Designing a nanobody against an S24 family peptidase

Our target is an S24 family peptidase from Hyphomicrobiales: MPEWMLSRMGVRAPHVAAFPSQGDSMTPTINDGDVVFVDTRHRVPSPPGIYALADEFGGVIVKRLEVTSRPGEETITVRISSDNPRHLDRELTLEEITIVGRYIGRFTI

Our starting nanobody, numbered sequentially like the target: QVQLVESGGGLVQAGGSLRLSCAASGRTLIDYLVGWFRQAPGKEREFVAAIVVSIDFTYYADSVKGRFTISRDNAKNTVYLQMNSLKPEDTAVYYCAALEISSEYIGDYRFAYWGQGTQVTVSS

The two are predicted to dock like this:
């Protein structure tokens, strides 16, 4: 592929976001200071796993999500947990959370 | 799969500047995390700086913050390390490395592709 064609085509729309993790809520799975990668096209809480969520002040937090409602229910409920056992689980409706993307990995410096 | 070639190393006086290049072939770097590492004689390889190429997200080791800048030129499939205010302690072989970020892989990422290195020597 010629270099000029790569330049014209060459910025793929990024679907991967990256951000530094702060705090210990996902320890030991994700440690303070890790760079976290998420797939921003994956914004539903299935399969069960780790997801990035927006908070109301424009920040991003990382939590484990699992749908707890039965298939076919009108209201979808989601368990939100931290891998650090010092943090308590919560259950919210899907409408109460904003999923930014699905966790795909981390890089530790 | 991807091949990395570093260039731009050399001898420079303390306080000087140097720009390293990491040119990639085989694959475009757009889906990669690209990092610079360095190794001085008798020391372990250490992290210097990295860039998520697709979104221009950068981060640095504390020892180089404010002095070094990592950047990219996607048209040239190249990542740069601008090194300013160089110190004798920056003397090392500098390596470019890459890892592919994929939504189909979940886990810890490790750099899989490494260049041959380029020598940087900072004289006092």
């Amino acid at each position: 592929m010629p270099e000029w064609m790569l330049s014209r085509m060459g910025v793929r729309a990024p679907h991967v976001a990256a951000f530094p993790s702060q705090g210990d809520s996902m320890t030991p799975t994700i440690n303070d200071g890790d760079v976290v990668f998420v797939d921003t096209r994956h914004r539903v809480p299935s399969p069960p796993g780790i997801y990035a969520l927006a908070d109301e002040f424009g920040g991003v937090i990382v939590k484990r999500l699992e749908v707890t409602s039965r298939p076919g229910e009108e209201t979808i409920t989601v368990r939100i947990s931290s891998d650090n056992p010092r943090h308590l689980d919560r259950e919210l409706t899907l409408e109460e959370i904003t999923i930014v993307g699905r966790y795909i990995g981390r890089f530790t410096i | 799969q991807v091949q990395l070639v570093e260039s731009g190393g050399g001898l420079v006086q303390a306080g000087g500047s140097l720009r390293l290049s990491c040119a990639a072939s085989g694959r475009t770097l757009i889906d990669y995390l690209v990092g610079w590492f360095r190794q001085a004689p008798g020391k372990e390889r250490e992290f210097v700086a990295a860039i998520v190429v697709s979104i221009d997200f950068t981060y640095y080791a504390d020892s180089v913050k404010g002095r070094f800048t990592i950047s990219r030129d996607n048209a040239k499939n190249t990542v740069y390390l601008q090194m300013n205010s160089l110190k004798p302690e920056d003397t090392a072989v500098y390596y470019c490395a890459a890892l592919e970020i994929s939504s189909e892989y979940i886990g810890d990422y490790r750099f899989a592709y490494w260049g041959q290195g380029t020598q940087v020597t900072v004289s006092s």

All structures and binding effects here are computed rather than measured, and they could be mistaken.

1. We make four replacements in the starting binder: Asp31Trp, Phe57Ile, Ile106Asp and Asp108Trp. This variant is predicted to bind less tightly than its parent. In the parent, Phe57 in CDR2 rests on the target's Ala18, Phe19 and Pro20. In CDR3, Ile106 lies against target Tyr103 and Ile104, and Asp108 forms a salt bridge with target Arg106, while Asp31 in CDR1 only grazes target Arg12. Tryptophan cannot keep that salt bridge, but the variant has no reliable pose, and we cannot single out a cause.

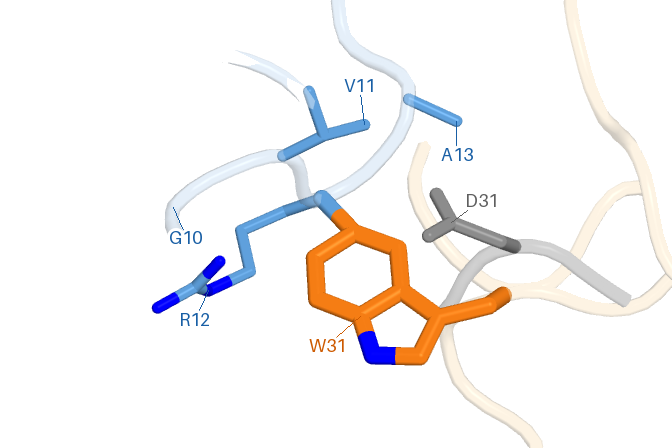
Asp31Trp beside target residues Gly10 to Ala13, with the old side chain gray, the new one orange and the target blue. Here and below, any dashes link polar atoms that lie close in one sampled model; the discussion ignores those that don't recur across predictions.

2. Again from the starting binder, we try Glu100Lys, Ser102Thr, Ile106Ser and Asp108Leu, all in CDR3. Together they are probably neutral for predicted binding. The parent's Glu100 has no steady partner, and Ser102 just brushes target Ile104. Serine at 106 offers less packing surface, and leucine at 108 has no charge to pair with target Arg106. The contacts do not explain the tie, and without a trustworthy pose it remains doubtful.

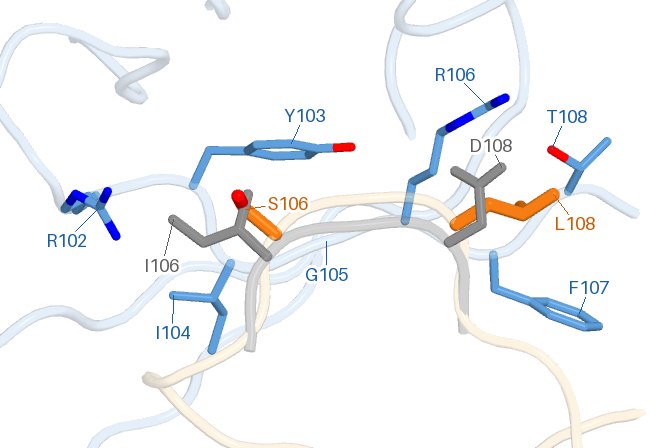
Ile106Ser and Asp108Leu with target residues Arg102 to Thr108.

3. Next come Phe57Trp, Leu99Val, Ile106Asp and Asp108Glu. In the model, these leave the binder far better at binding. Trp57 keeps the packing on target Ala18 and Phe19, trades Pro20 for Val35, and hydrogen-bonds to the backbone of Ala18, which a phenylalanine side chain cannot do. Glu108 preserves the salt bridge to target Arg106. Asp106 still lies on target Tyr103 but leaves Ile104, and Val99 gives up a faint touch on target Phe107. Elsewhere, binder Ile30 loses target Arg12, and binder Gly107 loses its backbone bond to target Ile104. The indole is a plausible contributor, though no replacement is isolated. All four go forward in the new parent.

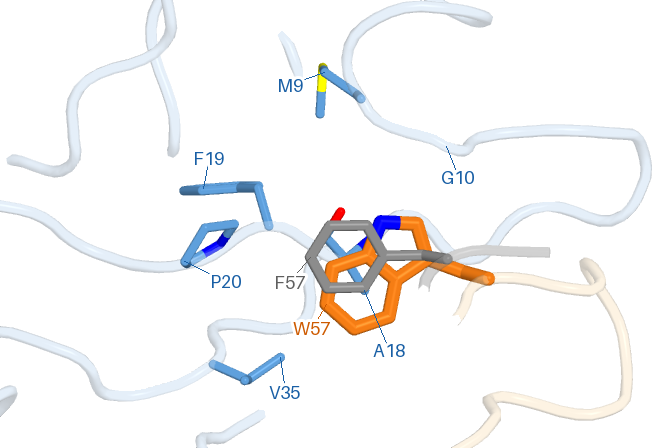
Phe57Trp with target Met9, Gly10, Ala18, Phe19, Pro20 and Val35.

4. Now we make a single CDR3 replacement, Arg110Lys. As far as predicted binding goes, it is beneficial. Both side chains are positive, neither touches the target steadily, and the only other change is that binder Ile55 stops packing on target Val16. The contacts do not account for the gain. We carry Lys110 forward.

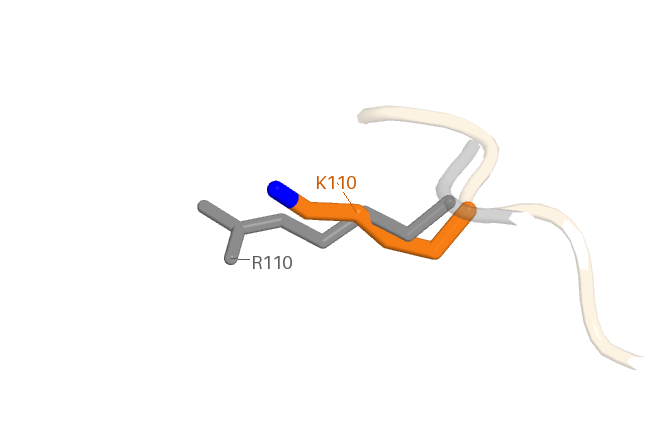
Arg110Lys, with no target residue near enough to be drawn.

5. We turn to Ser103Gly, also in CDR3. The modeled complex suggests that it loosens binding greatly. Ser103 sits against target Asp39, whereas glycine merely skims target Ile104, and binder Ile55 picks up target Val11. A small polar side chain may suit this spot beside an acidic residue, and glycine may also make the loop too flexible. We keep the serine.

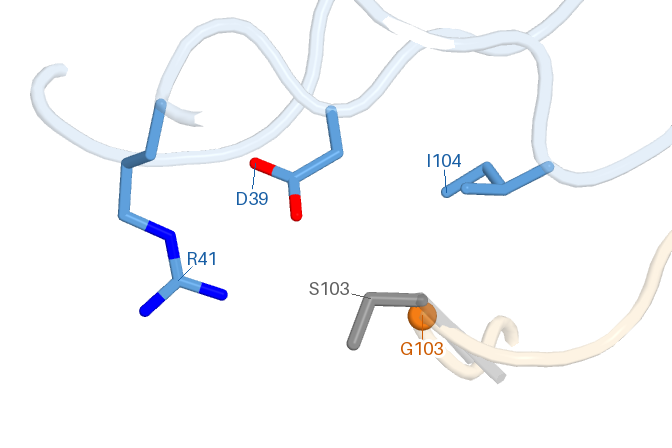
Ser103Gly with target Asp39, Arg41 and Ile104.

6. Here the replacement is Tyr59Ile, in CDR2. This variant is expected to bind more tightly than the parent. Both tyrosine and isoleucine pack on target Ile109, so no new partner explains the difference. Perhaps a compact aliphatic side chain fits that hydrophobic neighbor better than a ring with a hydroxyl. Ile59 joins the parent, alongside the replacements from designs 3 and 4.

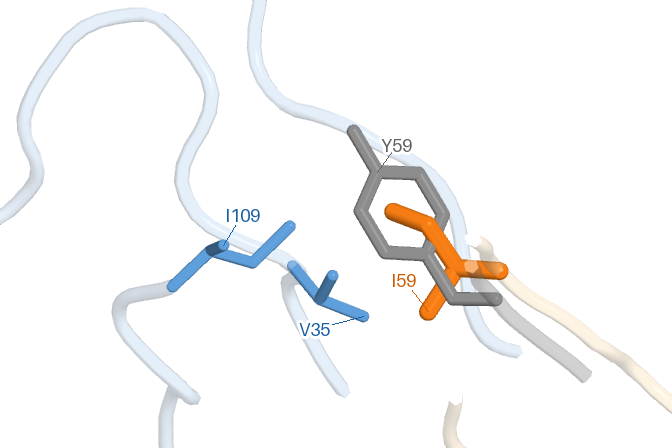
Tyr59Ile with target Val35 and Ile109.

7. Back in CDR3, we try Phe111Val. The prediction is that this is probably a much worse binder. The parent's Phe111 packs on target Phe107, one aromatic ring against another. Valine is hydrophobic too, but it is presumably too short to supply that contact. The variant has no dependable pose in which to check this, and we keep the parent.

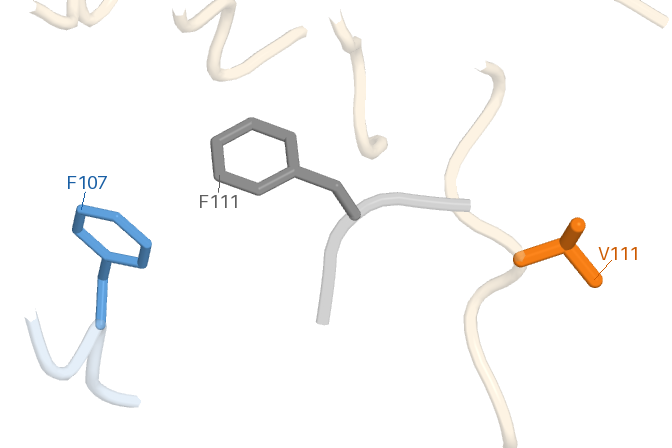
Phe111Val and target Phe107, with the variant laid onto the parent's pose.

8. Next is Tyr109Asp, in the same loop. In the model, it appears to leave the binder far worse at binding. The parent's Tyr109 packs on target Phe37, Ile104, Gly105 and Arg106. Its side chain hydrogen-bonds to the backbone of Ile104, while its own backbone pairs with that of Arg106. No convincing pose emerges with aspartate, which probably cannot cover this surface and would place a charge against hydrophobic residues.

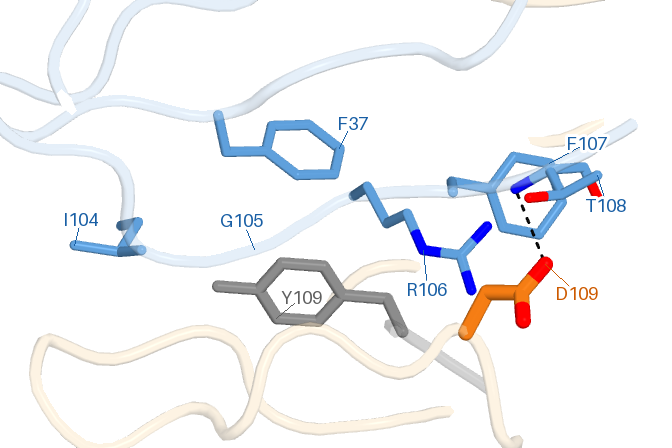
Tyr109Asp with target Phe37 and Ile104 to Thr108.

9. We combine Asp31Asn, Ile101Gln, Tyr105Phe and Phe111Val. For predicted binding, the set is strongly detrimental. The binder adopts a different pose. Where Ile101 packed on target Phe37, the polar Gln101 hardly reaches target Ile104, and Val111 loses target Phe107. Asn31 and Phe105 lose the light touches their predecessors made on target Arg12 and on target Tyr103 to Gly105, respectively. Phe111Val alone was enough for a large predicted loss, so we learn little about the other three.

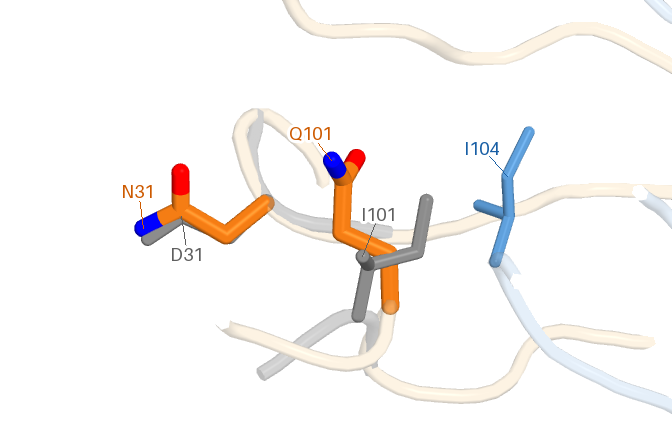
Ile101Gln and Asp31Asn with target Ile104, the parent laid onto the new pose.

10. We shorten a CDR2 side chain with Ile55Ala. The modeled complex suggests essentially no change in binding. Ile55 packs on target Ala17, while alanine finds no steady partner. That contact may be dispensable, but the pose also changes, so we cannot assume the same interface is simply tolerating a smaller residue. The parent keeps Ile55.

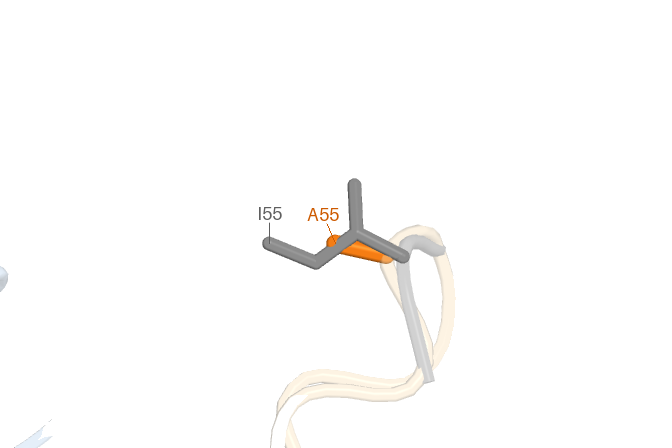
Ile55Ala with the parent laid onto the new pose and no target residue close enough to show.

11. This design carries Asp31Tyr, Leu33Val, Asp106Ser and Tyr109Val. It is predicted to bind far less tightly than the parent. In the parent, Leu33 of CDR1 packs on target Phe37 and Phe107, Asp106 rests on target Tyr103, and Asp31 makes only glancing contact. Valine shortens the reach at 33, and at 109 it removes both ring and hydroxyl. Losing the tyrosine could be enough, given design 8, but there is no reliable pose and the effects cannot be separated.

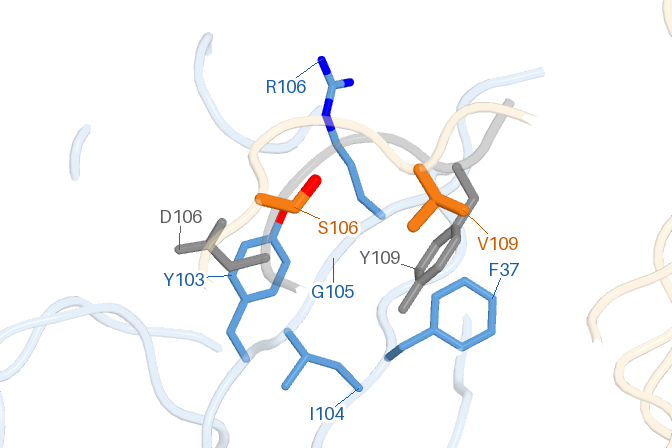
Tyr109Val and Asp106Ser with target Phe37 and Tyr103 to Arg106.

12. We try Tyr109Glu on its own. By the prediction, this is probably a much worse binder. Glutamate reaches farther than aspartate, yet again no credible pose appears. Although target Arg106 is nearby, an acid seems a poor substitute for a ring that covers target Phe37 and Gly105 and a hydroxyl that can donate a hydrogen bond.

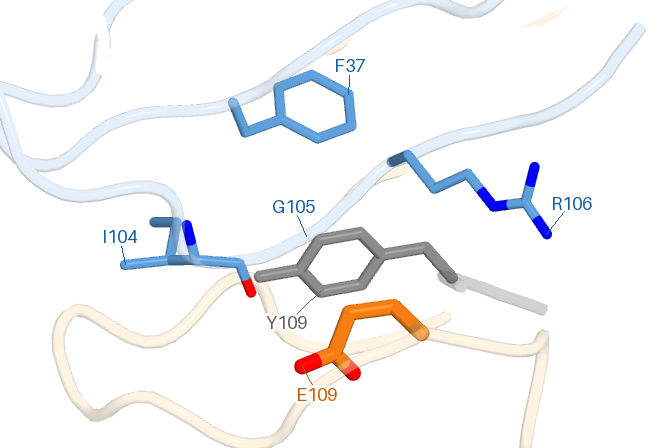
Tyr109Glu with target Phe37, Ile104, Gly105 and Arg106.

13. Now we make Leu33Phe, Ile55Ser, Glu108Ile and Phe111Val together. In the model, they leave the binder far worse at binding. The pose is unresolved, so we reason from the parent. Phenylalanine at 33 might crowd target Phe37 and Phe107, and serine at 55 offers target Ala17 less to pack on. Isoleucine cannot reproduce Glu108's salt bridge to target Arg106 or its hydrogen bond to target Thr108. Still, Phe111Val could account for the result by itself.

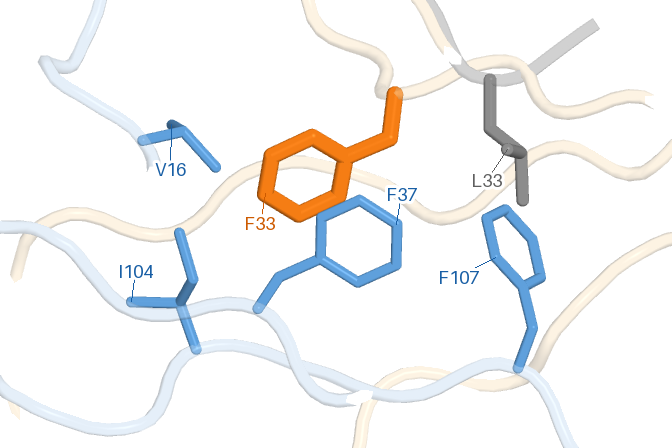
Leu33Phe with target Val16, Phe37, Ile104 and Phe107.

14. We reverse a charge in CDR1 with Asp31Arg. As far as predicted binding goes, this is neutral. Asp31 only brushes target Arg12, and Arg31 has no lasting contact. If these residues formed an important ion pair, we would expect a penalty, so position 31 appears peripheral. The parent stays as it is.

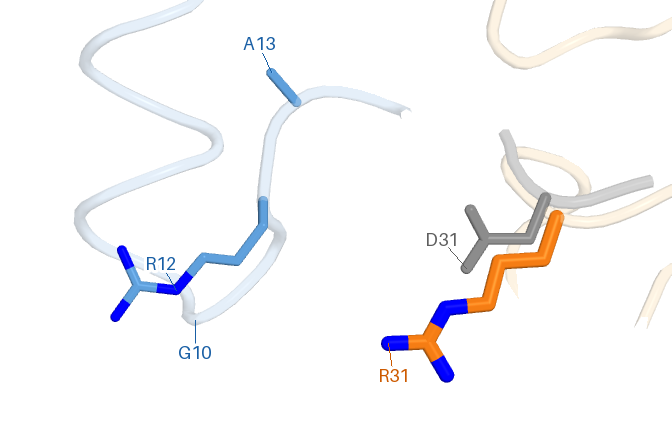
Asp31Arg with target Gly10, Arg12 and Ala13.

15. The next replacements are Ile30Leu, Asp31His, Tyr105Phe and Gly107Ala. The modeling suggests that they loosen binding greatly. In the parent, positions 30, 31 and 105 touch the target lightly or not at all, but Gly107 makes a backbone hydrogen bond with target Arg106. An added methyl group might crowd that pairing or restrict the loop's shape. This is conjecture, since Gly107Ala is not isolated and the variant yields no dependable pose.

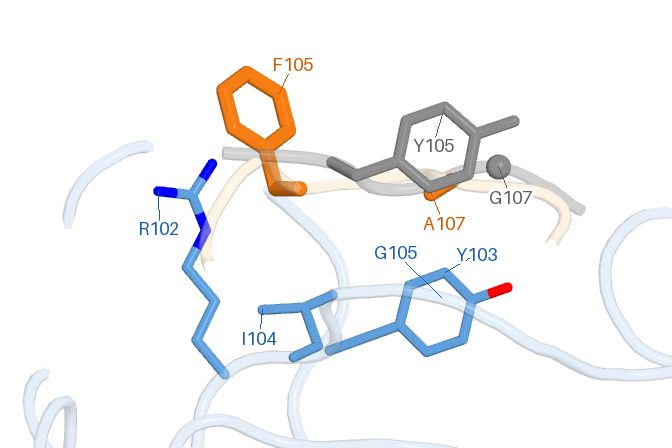
Gly107Ala and Tyr105Phe with target residues Arg102 to Gly105.

16. We return to position 111 with Phe111Gln. This variant is expected to bind far less tightly than the parent. The packing on target Phe107 disappears, glutamine finds no steady partner, and the binder takes a different pose. Neither a short hydrophobic side chain nor a longer polar one stands in for phenylalanine, which suggests that the large, flat, nonpolar ring matters.

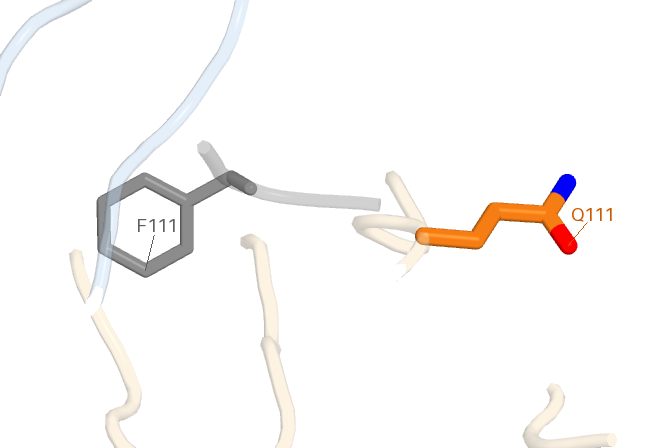
Phe111Gln with the parent laid onto the new pose and no target residue within drawing range.

17. We rework CDR3 with Ser102Asn, Ser103Leu, Asp106Pro and Glu108Asp. The computed result is probably a much worse binder. Asn102 loses a faint contact with target Ile104. Ser103, which in this parent only skims target Asp39, Arg41 and Ile104, gives way to a leucine packing on target Val16 and Phe37. Pro106 lies on target Ile104 instead of Tyr103, and Asp108 keeps the salt bridge but loses the bond to target Thr108. The pose shifts: binder Gly107 gains a backbone bond to target Ile104, while binder Tyr109 loses its bond there. Binder Leu33 leaves target Phe37, and framework Phe47 leaves target Phe107. The new contacts apparently do not compensate for those lost.

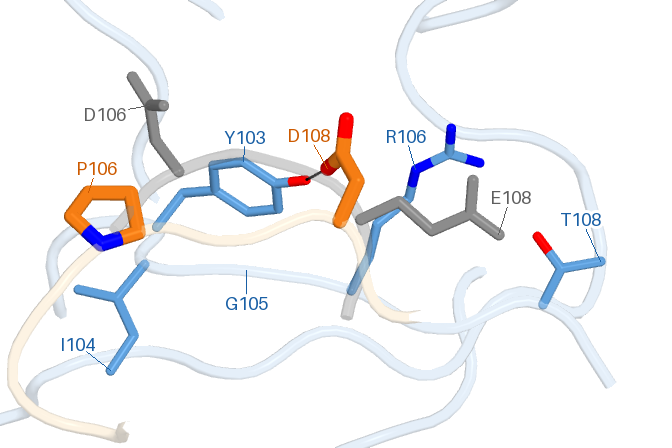
Glu108Asp and Asp106Pro with target Tyr103, Ile104, Gly105, Arg106 and Thr108.

18. We make Ser54Thr, Ile101Trp, Glu108Phe and Tyr109Lys. In the model, these appear to leave the binder far worse at binding. The parent's Ser54, in CDR2, merely grazes target Ala13 and Pro14. Tryptophan adds considerable bulk where Ile101 meets target Phe37. Phe108 removes the acid facing target Arg106, and Lys109 puts a positive charge near it in place of the ring. Without a reliable pose we cannot divide the blame, though every design lacking Tyr109 fares poorly.

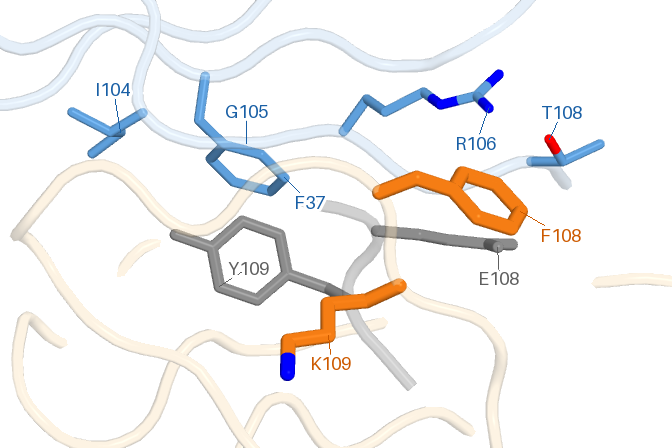
Tyr109Lys and Glu108Phe with target Phe37, Ile104, Gly105, Arg106 and Thr108.

Our best overall is design 6, carrying Phe57Trp, Tyr59Ile, Leu99Val, Ile106Asp, Asp108Glu and Arg110Lys. It is predicted to bind far better than the start, with moderate confidence in its interface.

Its sequence is: QVQLVESGGGLVQAGGSLRLSCAASGRTLIDYLVGWFRQAPGKEREFVAAIVVSIDWTIYADSVKGRFTISRDNAKNTVYLQMNSLKPEDTAVYYCAAVEISSEYDGEYKFAYWGQGTQVTVSS

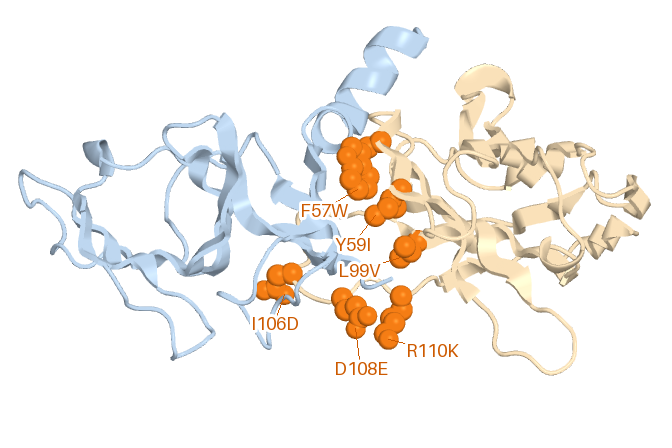
The whole final complex, with the target pale blue, the binder pale orange and side chains that differ from the start as orange spheres.

So what does this target want? The predictions favor a binder that covers target Phe37 and Phe107 and pairs with the strand from Ile104 to Arg106. The clearest requirements are tyrosine at binder position 109, for packing and hydrogen bonding, and phenylalanine at 111, against target Phe107. Around them, the best design keeps hydrophobic Leu33, Phe47, Val52 and Ile101, with Gly107 bonding to the target's backbone, although none of these is tested alone.

The predictions also favor isoleucine over tyrosine at binder position 59, serine over glycine at 103 and, for unclear reasons, lysine over arginine at 110. Tryptophan at 57, against target Ala18 and Phe19, and glutamate at 108, facing target Arg106, make chemical sense, but their support comes from a combined change. Binder positions 31 and 55 each tolerate the single replacement tried. What the predictions warn against is shrinking or charging the side chain at 109, giving up the ring at 111, and adding contacts that displace the packing on the target's Phe37 and Phe107.